Substitutions in a nanobody modelled against ribosomal RNA large subunit methyltransferase F

The target is ribosomal RNA large subunit methyltransferase F from Enterobacteriaceae, possibly a single domain of it.

Target sequence: MLNFGGQQQELWCEGGEVAFITQMIAESQQFGRQVKWFTSLVSRGDNLPPLYRALTDVGAVKVVKKEMAQGNKQSRFIAWTFMDEAKRRRAL

Starting nanobody, numbered sequentially like the target: EVQLVESGGGLVQAGGSLRLSCVASGITGRMNRMAWYRQPPGNERDWVATIILSTPFYADSVKGRFTVSRDNAKNTLYLQMNSLEPEDTATYYCWDYSRDIWGQGTLVTVSS

The two are predicted to dock like this:
Amino acid sequence: MLNFGGQQQELWCEGGEVAFITQMIAESQQFGRQVKWFTSLVSRGDNLPPLYRALTDVGAVKVVKKEMAQGNKQSRFIAWTFMDEAKRRRAL
Amino acid sequence: EVQLVESGGGLVQAGGSLRLSCVASGITGRMNRMAWYRQPPGNERDWVATIILSTPFYADSVKGRFTVSRDNAKNTLYLQMNSLEPEDTATYYCWDYSRDIWGQGTLVTVSS
């Protein structure tokens, strides 16, 4: 990712990472019967609380988080599903 | 088809408040992401606020003064505008992200 010409130009996303991932969470509802797990990288831990709210809003039945570290950077991976355990075992 | 109609605009003195409404009709699915944009006279359309599910997002220029919300029972998106400044003068539009449709706009004029 390159920074061209200043601090605010490069990847203006209205609402930043939270808006981007919240939109993904909202869209995932339509595919909840077809897709076993949805996943997203979350670069900032401070972004997790609003994302968990979004996951509750859409009715995710299970959410997992996996912390990741690479050098001095910390990030985490979230995954969510709309399928209960029995359905996940049958789904491909 | 979905149609969006804004209302609530008008003339207000600086420091005043207005509440804009955007009523959606013809809804056949989810409206998870809605937004307000504004177009000042002679300028390009600027983003004001977005709501995704129940989470709001704001442009820096309006943060703390404007509040976006919605009433799903009435299919209505709101923009509460407080501490209005002359720079807030614009035609305000609501937008449905999923269907890429816009309302016709409502004019807000803030006098000094």

All structures and binding outcomes here are computed predictions, and none comes from an assay.

I52H, compared with the starting sequence, is predicted to reduce affinity sharply. Binder I52, in CDR2, lies against A19, T22 and Q23 on a target helix. With histidine there, the complex has no reliable pose. A polar ring is probably a poor substitute for a branched hydrocarbon on this partly nonpolar surface. The starting design remains the parent sequence, on which the next variant is built.

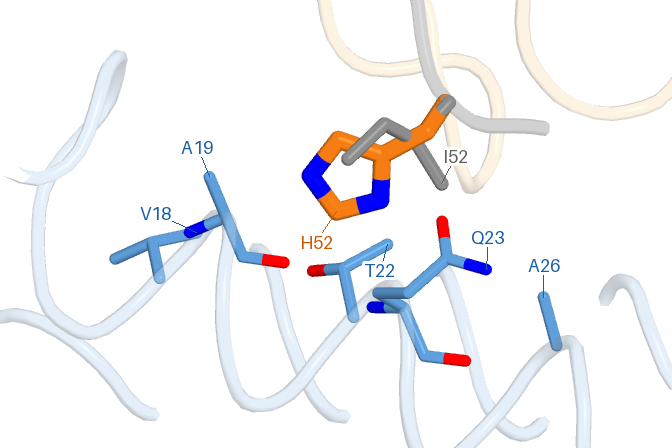
I52H overlaid on the earlier pose near target A19, T22 and Q23, with the old side chain gray, the new one orange and target residues blue. Each close-up shows one of several predicted models, with close polar atoms joined by dashes; the description keeps to bonds found in a majority of the models.

S54A is likely, relative to the parent sequence, highly detrimental to binding. The CDR2 serine hydrogen-bonds to target D57. Alanine lacks the hydroxyl needed for that bond, and the variant cannot be placed on the target with confidence. This suggests that a small polar contact helps anchor the loop.

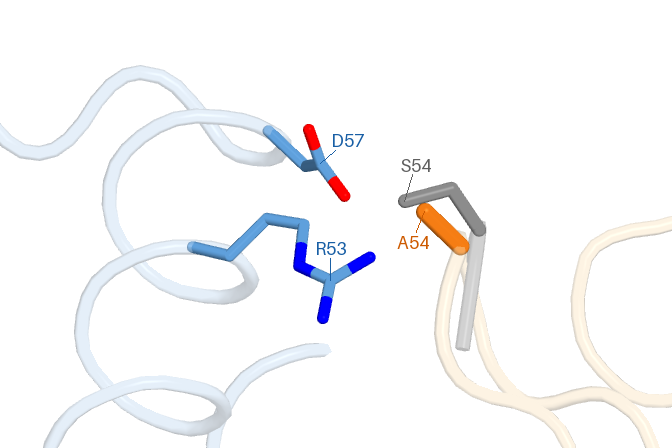
S54A overlaid on the earlier pose beside target R53 and D57.

Variant Y97R, modelled against the target, shows a gain in predicted affinity. The CDR3 tyrosine rests on target Q23, whereas arginine lies against target Q7 and E10 and forms a salt bridge with E10. The pose shifts, and in CDR1, binder R33 also pairs with E10 while binder R30 hydrogen-bonds to target Q29. Matching positive charge to the glutamate plausibly drives the gain, helped by the rearrangement. Y97R enters the parent sequence.

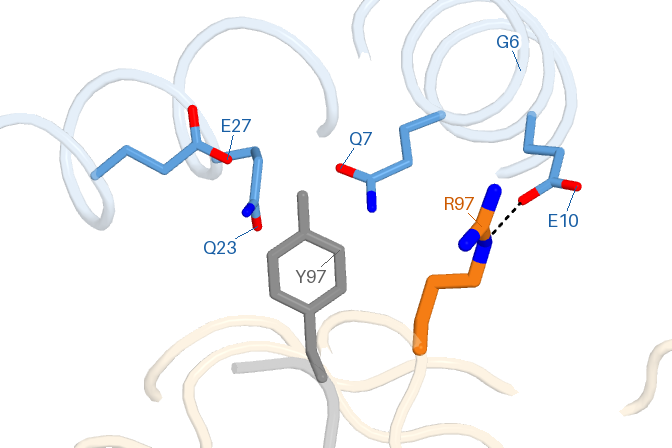
Y97R with target Q7, E10 and Q23.

Where T55N is made, the binder's predicted affinity climbs steeply. The CDR2 threonine only grazes target T22 and P50. Asparagine sits against both and hydrogen-bonds to target T22, R53 and the backbone of P50. Nearby, binder L53 gains contact with T22 and binder S54 adds a backbone hydrogen bond to target D57, while binder R33 leaves target Q23. An amide can both donate and accept hydrogen bonds, which seems to suit this polar site. The parent sequence now carries T55N/Y97R.

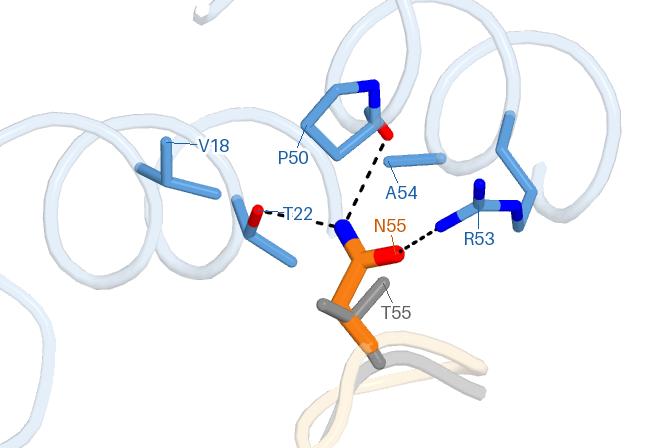
T55N among target T22, P50 and R53.

F57G, compared with the parent sequence, is predicted to weaken binding greatly. The CDR2 phenylalanine covers target G15, V18 and A19, where small and nonpolar residues leave room for a broad ring. Glycine removes that cover entirely, and no dependable pose results. The lost hydrophobic packing is the likely cause.

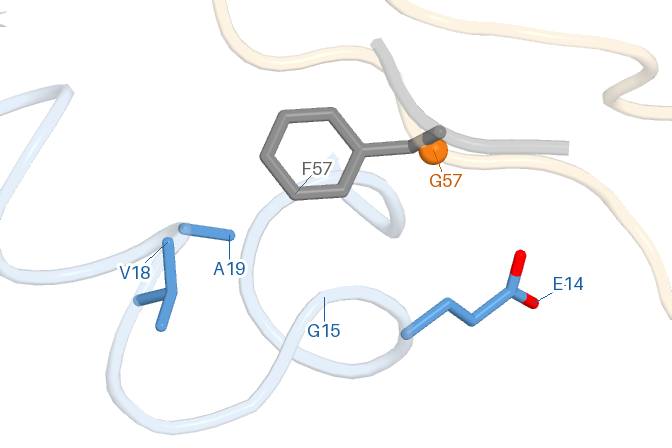
F57G opposite target G15, V18 and A19.

F57M is also likely to be very damaging to binding relative to the parent sequence. Methionine still touches target G15, V18 and A19, so the local contacts alone do not explain the loss. Elsewhere, binder R33 gives up its salt bridge with target E10 and touches Q23, binder R30 no longer rests on target Q29, and binder framework Y37 gains a hydrogen bond to target E14. A flexible chain may position the binder less well than a rigid ring.

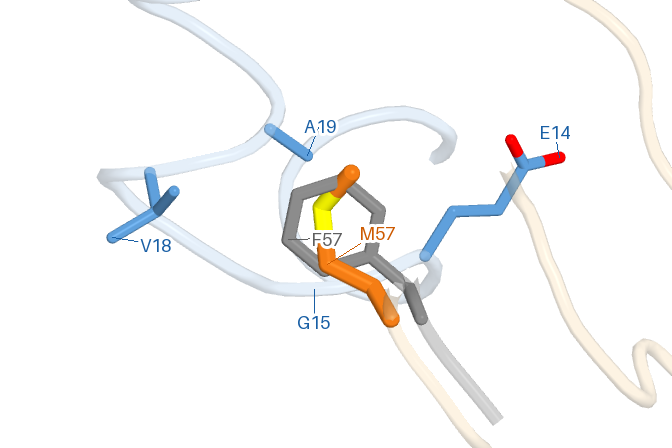
F57M opposite target G15, V18 and A19.

Variant L53G, set against the parent sequence, shows a large loss in predicted affinity. This CDR2 leucine bridges two target helices, touching T22 and A26 on one and A54, D57 and V58 on the other. With glycine, the model finds no trustworthy binding arrangement. The substitution probably empties a largely nonpolar groove and may also loosen the loop.

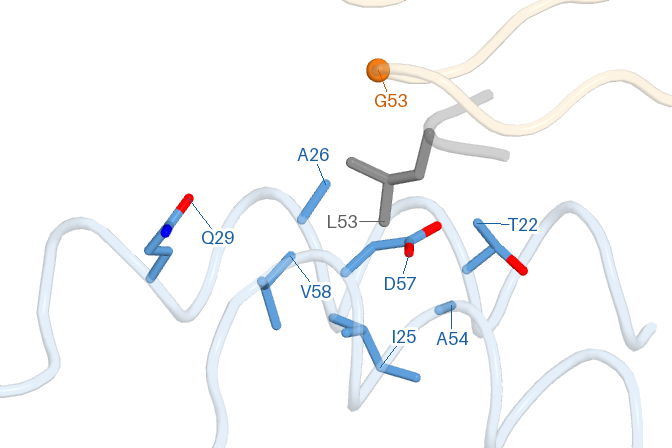
L53G near target T22, A26, A54, D57 and V58.

Where S54G is made, predicted affinity falls steeply. In the current parent sequence, the serine rests against target R53 and hydrogen-bonds to target D57 through both side chain and backbone. Glycine hardly reaches D57. Binder R30 moves from target Q29 to form a salt bridge and a hydrogen bond with D57, binder R33 bonds to target Q23, and binder N32 loses target A26. The new contacts do not compensate. As with alanine, the missing hydroxyl is the simplest explanation.

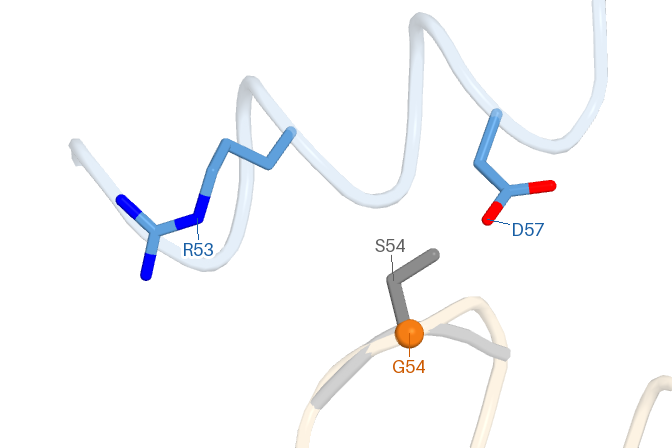
S54G beside target R53 and D57.

R33Y, compared with the parent sequence, is predicted to lower affinity substantially. The CDR1 arginine forms salt bridges with target E10 and E14 and lies against target L11. Tyrosine instead leans on target Q23, and the pose shifts. Binder Y37 gains a hydrogen bond to E14, but binder R30 and N32 lose target Q29 and A26, respectively. Removing the charge appears to unsettle CDR1 as a whole.

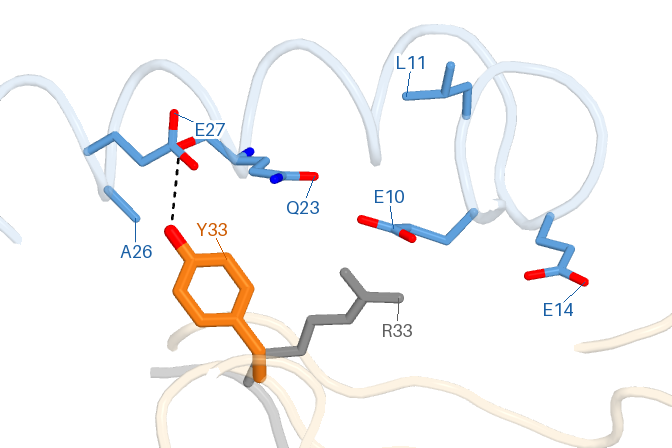
R33Y with target E10, L11, E14 and Q23.

R97Q is likely, relative to the parent sequence, strongly detrimental to binding. Arginine contacts target Q7 and pairs with target E10, while glutamine keeps no consistent contact. Binder R33 also loses its E10 salt bridge and its contact with target L11, gaining a hydrogen bond to target Q23, and binder T50 loses its hydrogen bond to target E14. A shorter, neutral side chain seems unable to hold this end of the interface.

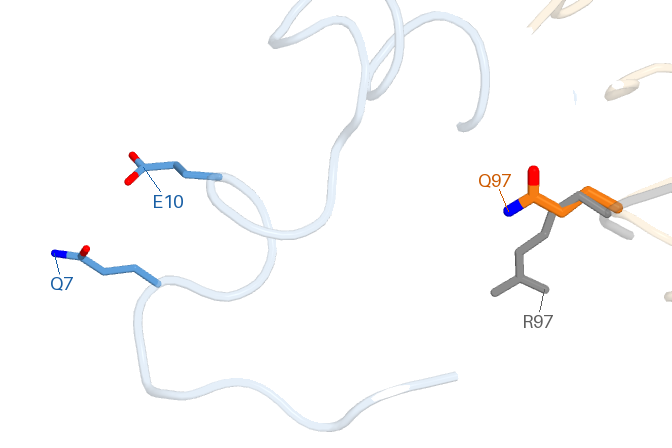
R97Q near target Q7 and E10.

Variant F57L, modelled against the target, shows a large drop in predicted affinity. Leucine is hydrophobic like the phenylalanine on target G15, V18 and A19, yet it yields no reliable pose. Taken with glycine and methionine, this suggests that the patch needs the breadth and flatness of the ring as well as its nonpolar character.

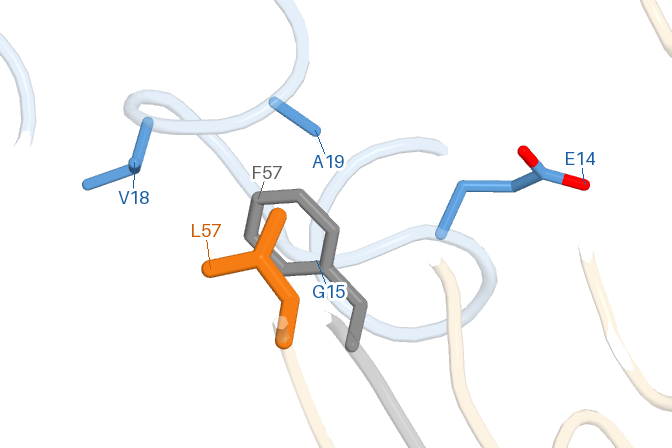
F57L opposite target G15, V18 and A19.

Where R33H is made, the binder's predicted affinity drops sharply. Histidine touches target Q23 in place of the arginine's contacts with target E10, L11 and E14. Binder R30 again loses target Q29, and binder N32 loses target A26. Histidine is shorter and mostly uncharged at neutral pH, so it probably cannot stand in for arginine at the glutamates.

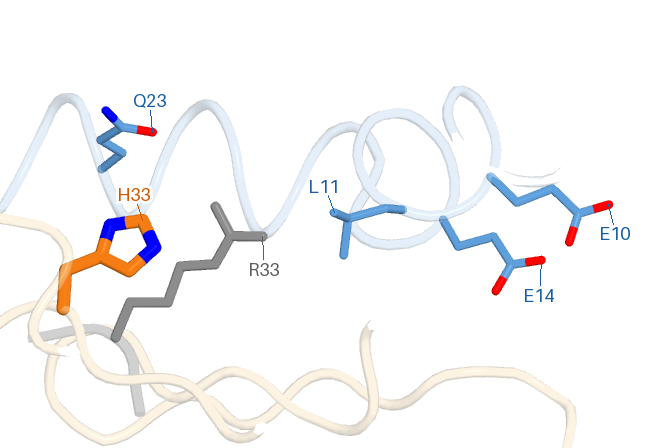
R33H with target E10, L11, E14 and Q23.

N55L, compared with the parent sequence, is predicted to reduce affinity, though less severely than the preceding substitution. Leucine lies against target P50 and A54 but cannot make the asparagine's hydrogen bonds to target T22, R53 and the P50 backbone. Binder L53 also loses contact with T22. Nonpolar packing from a similarly sized side chain appears to replace only part of what the amide provides.

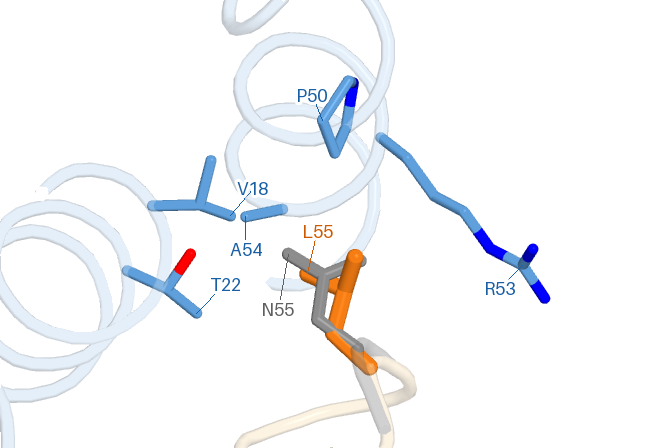
N55L among target T22, P50, R53 and A54.

I52W is expected to harm binding severely relative to the parent sequence. Tryptophan replaces the isoleucine that fits against target A19, T22 and Q23, and the binder no longer settles into a credible pose. The indole may be too bulky for the space against the helix, although there is no dependable structure to confirm a clash.

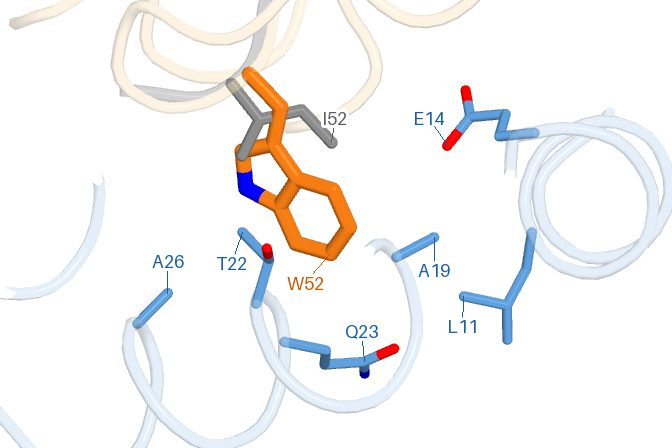
I52W near target A19, T22 and Q23.

Variant R33L, set against the parent sequence, shows a heavy loss in predicted affinity. Like tyrosine and histidine, leucine contacts target Q23 and leaves target E10, L11 and E14. Binder Y37 gains a hydrogen bond to E14, but binder R30 and N32 lose their packing on target Q29 and A26, and even binder R97 loses its E10 salt bridge. Every replacement at this position points to a need for arginine's charge and reach.

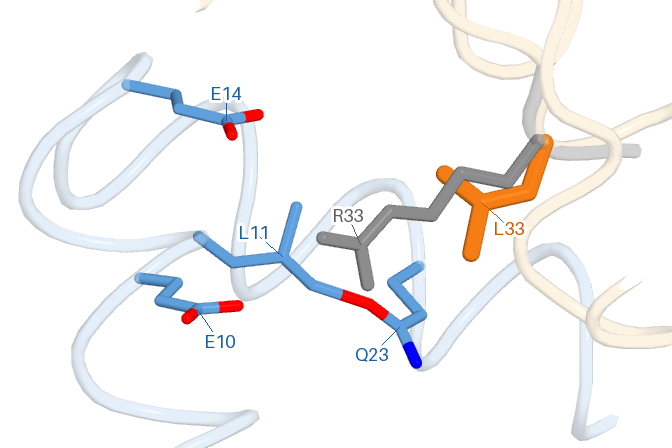
R33L with target E10, L11, E14 and Q23.

Where I52V is made, predicted affinity plunges. Valine is just a methylene smaller than the isoleucine on target A19, T22 and Q23, yet no convincing pose emerges. The contacts do not explain so large an effect from so small a change. Together with histidine and tryptophan, it suggests that the site is selective for size and shape.

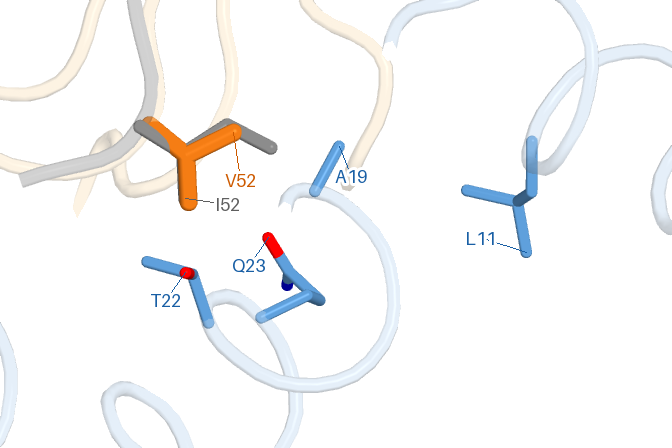
I52V near target A19, T22 and Q23.

N55Q, compared with the parent sequence, is predicted to reduce affinity greatly. Glutamine keeps the contact with target P50 and the hydrogen bond to its backbone, but loses the bonds to target T22 and R53. Binder L53 comes away from T22, and binder S54 loses its backbone bond to target D57. The longer side chain probably misplaces the amide and disturbs the loop, which could explain why it fares worse than leucine.

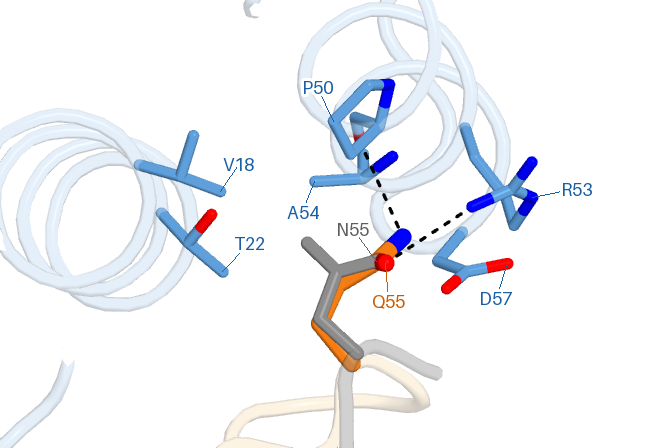
N55Q among target T22, P50, R53 and D57.

R97Y is likely, relative to the parent sequence, highly detrimental to binding. Restoring the original tyrosine removes the side chain that contacts target Q7 and pairs with target E10, and no reliable pose remains. The variant differs from the starting design only by T55N, so the benefit of that asparagine may depend on R97. As with glutamine, the loss is consistent with a need for positive charge here.

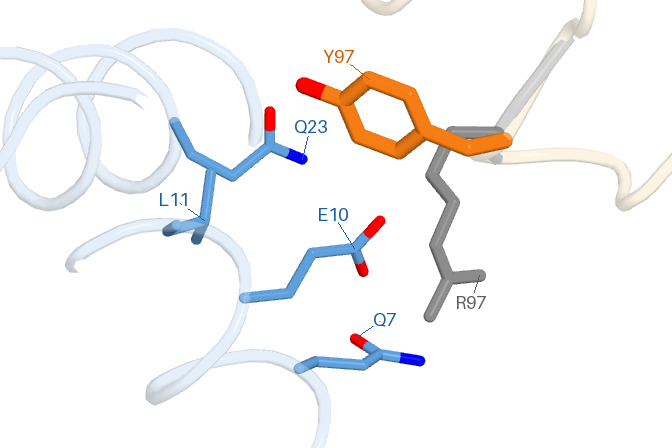
R97Y overlaid on the earlier pose near target Q7, E10, L11 and Q23.

The best design overall is T55N/Y97R. It is predicted to bind far better than the starting nanobody, and its modelled interface is moderately confident.

Final sequence: EVQLVESGGGLVQAGGSLRLSCVASGITGRMNRMAWYRQPPGNERDWVATIILSNPFYADSVKGRFTVSRDNAKNTLYLQMNSLEPEDTATYYCWDRSRDIWGQGTLVTVSS

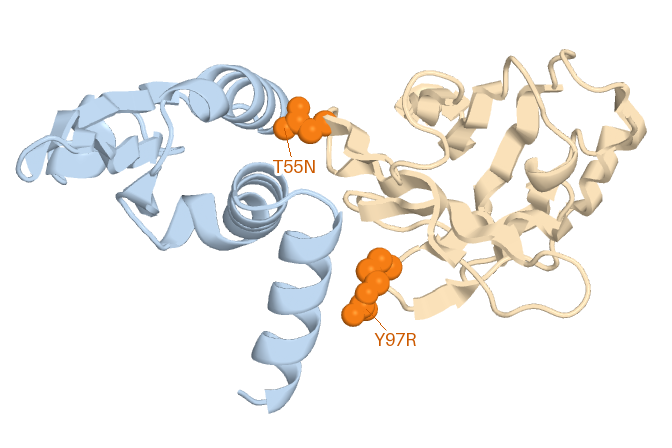
The final complex, with the target pale blue, the binder pale orange and the substituted side chains N55 and R97 as orange spheres.

The predictions favor a binder that combines a closely fitted CDR2 with positive charge facing the target's glutamates. The nonpolar contacts call for isoleucine at binder position 52 against target A19, T22 and Q23, leucine at 53 between the target helices, and phenylalanine at 57 over target G15, V18 and A19. The polar contacts call for serine at binder position 54, bonding to target D57, and asparagine at 55, bonding to target T22, R53 and the P50 backbone. Arginine is favored at binder position 33 for target E10 and E14, and at 97 for E10. Binder R30, N32, W47 and T50 also touch the target, but their importance is untested.

The models disfavor removing either arginine's charge, losing the hydroxyl at 54, and reducing the hydrophobic side chains at 53 or 57 to glycine. Even conservative substitutions such as I52V, F57L and N55Q carry large predicted costs, so this surface appears to want the right length and shape as well as the right chemistry.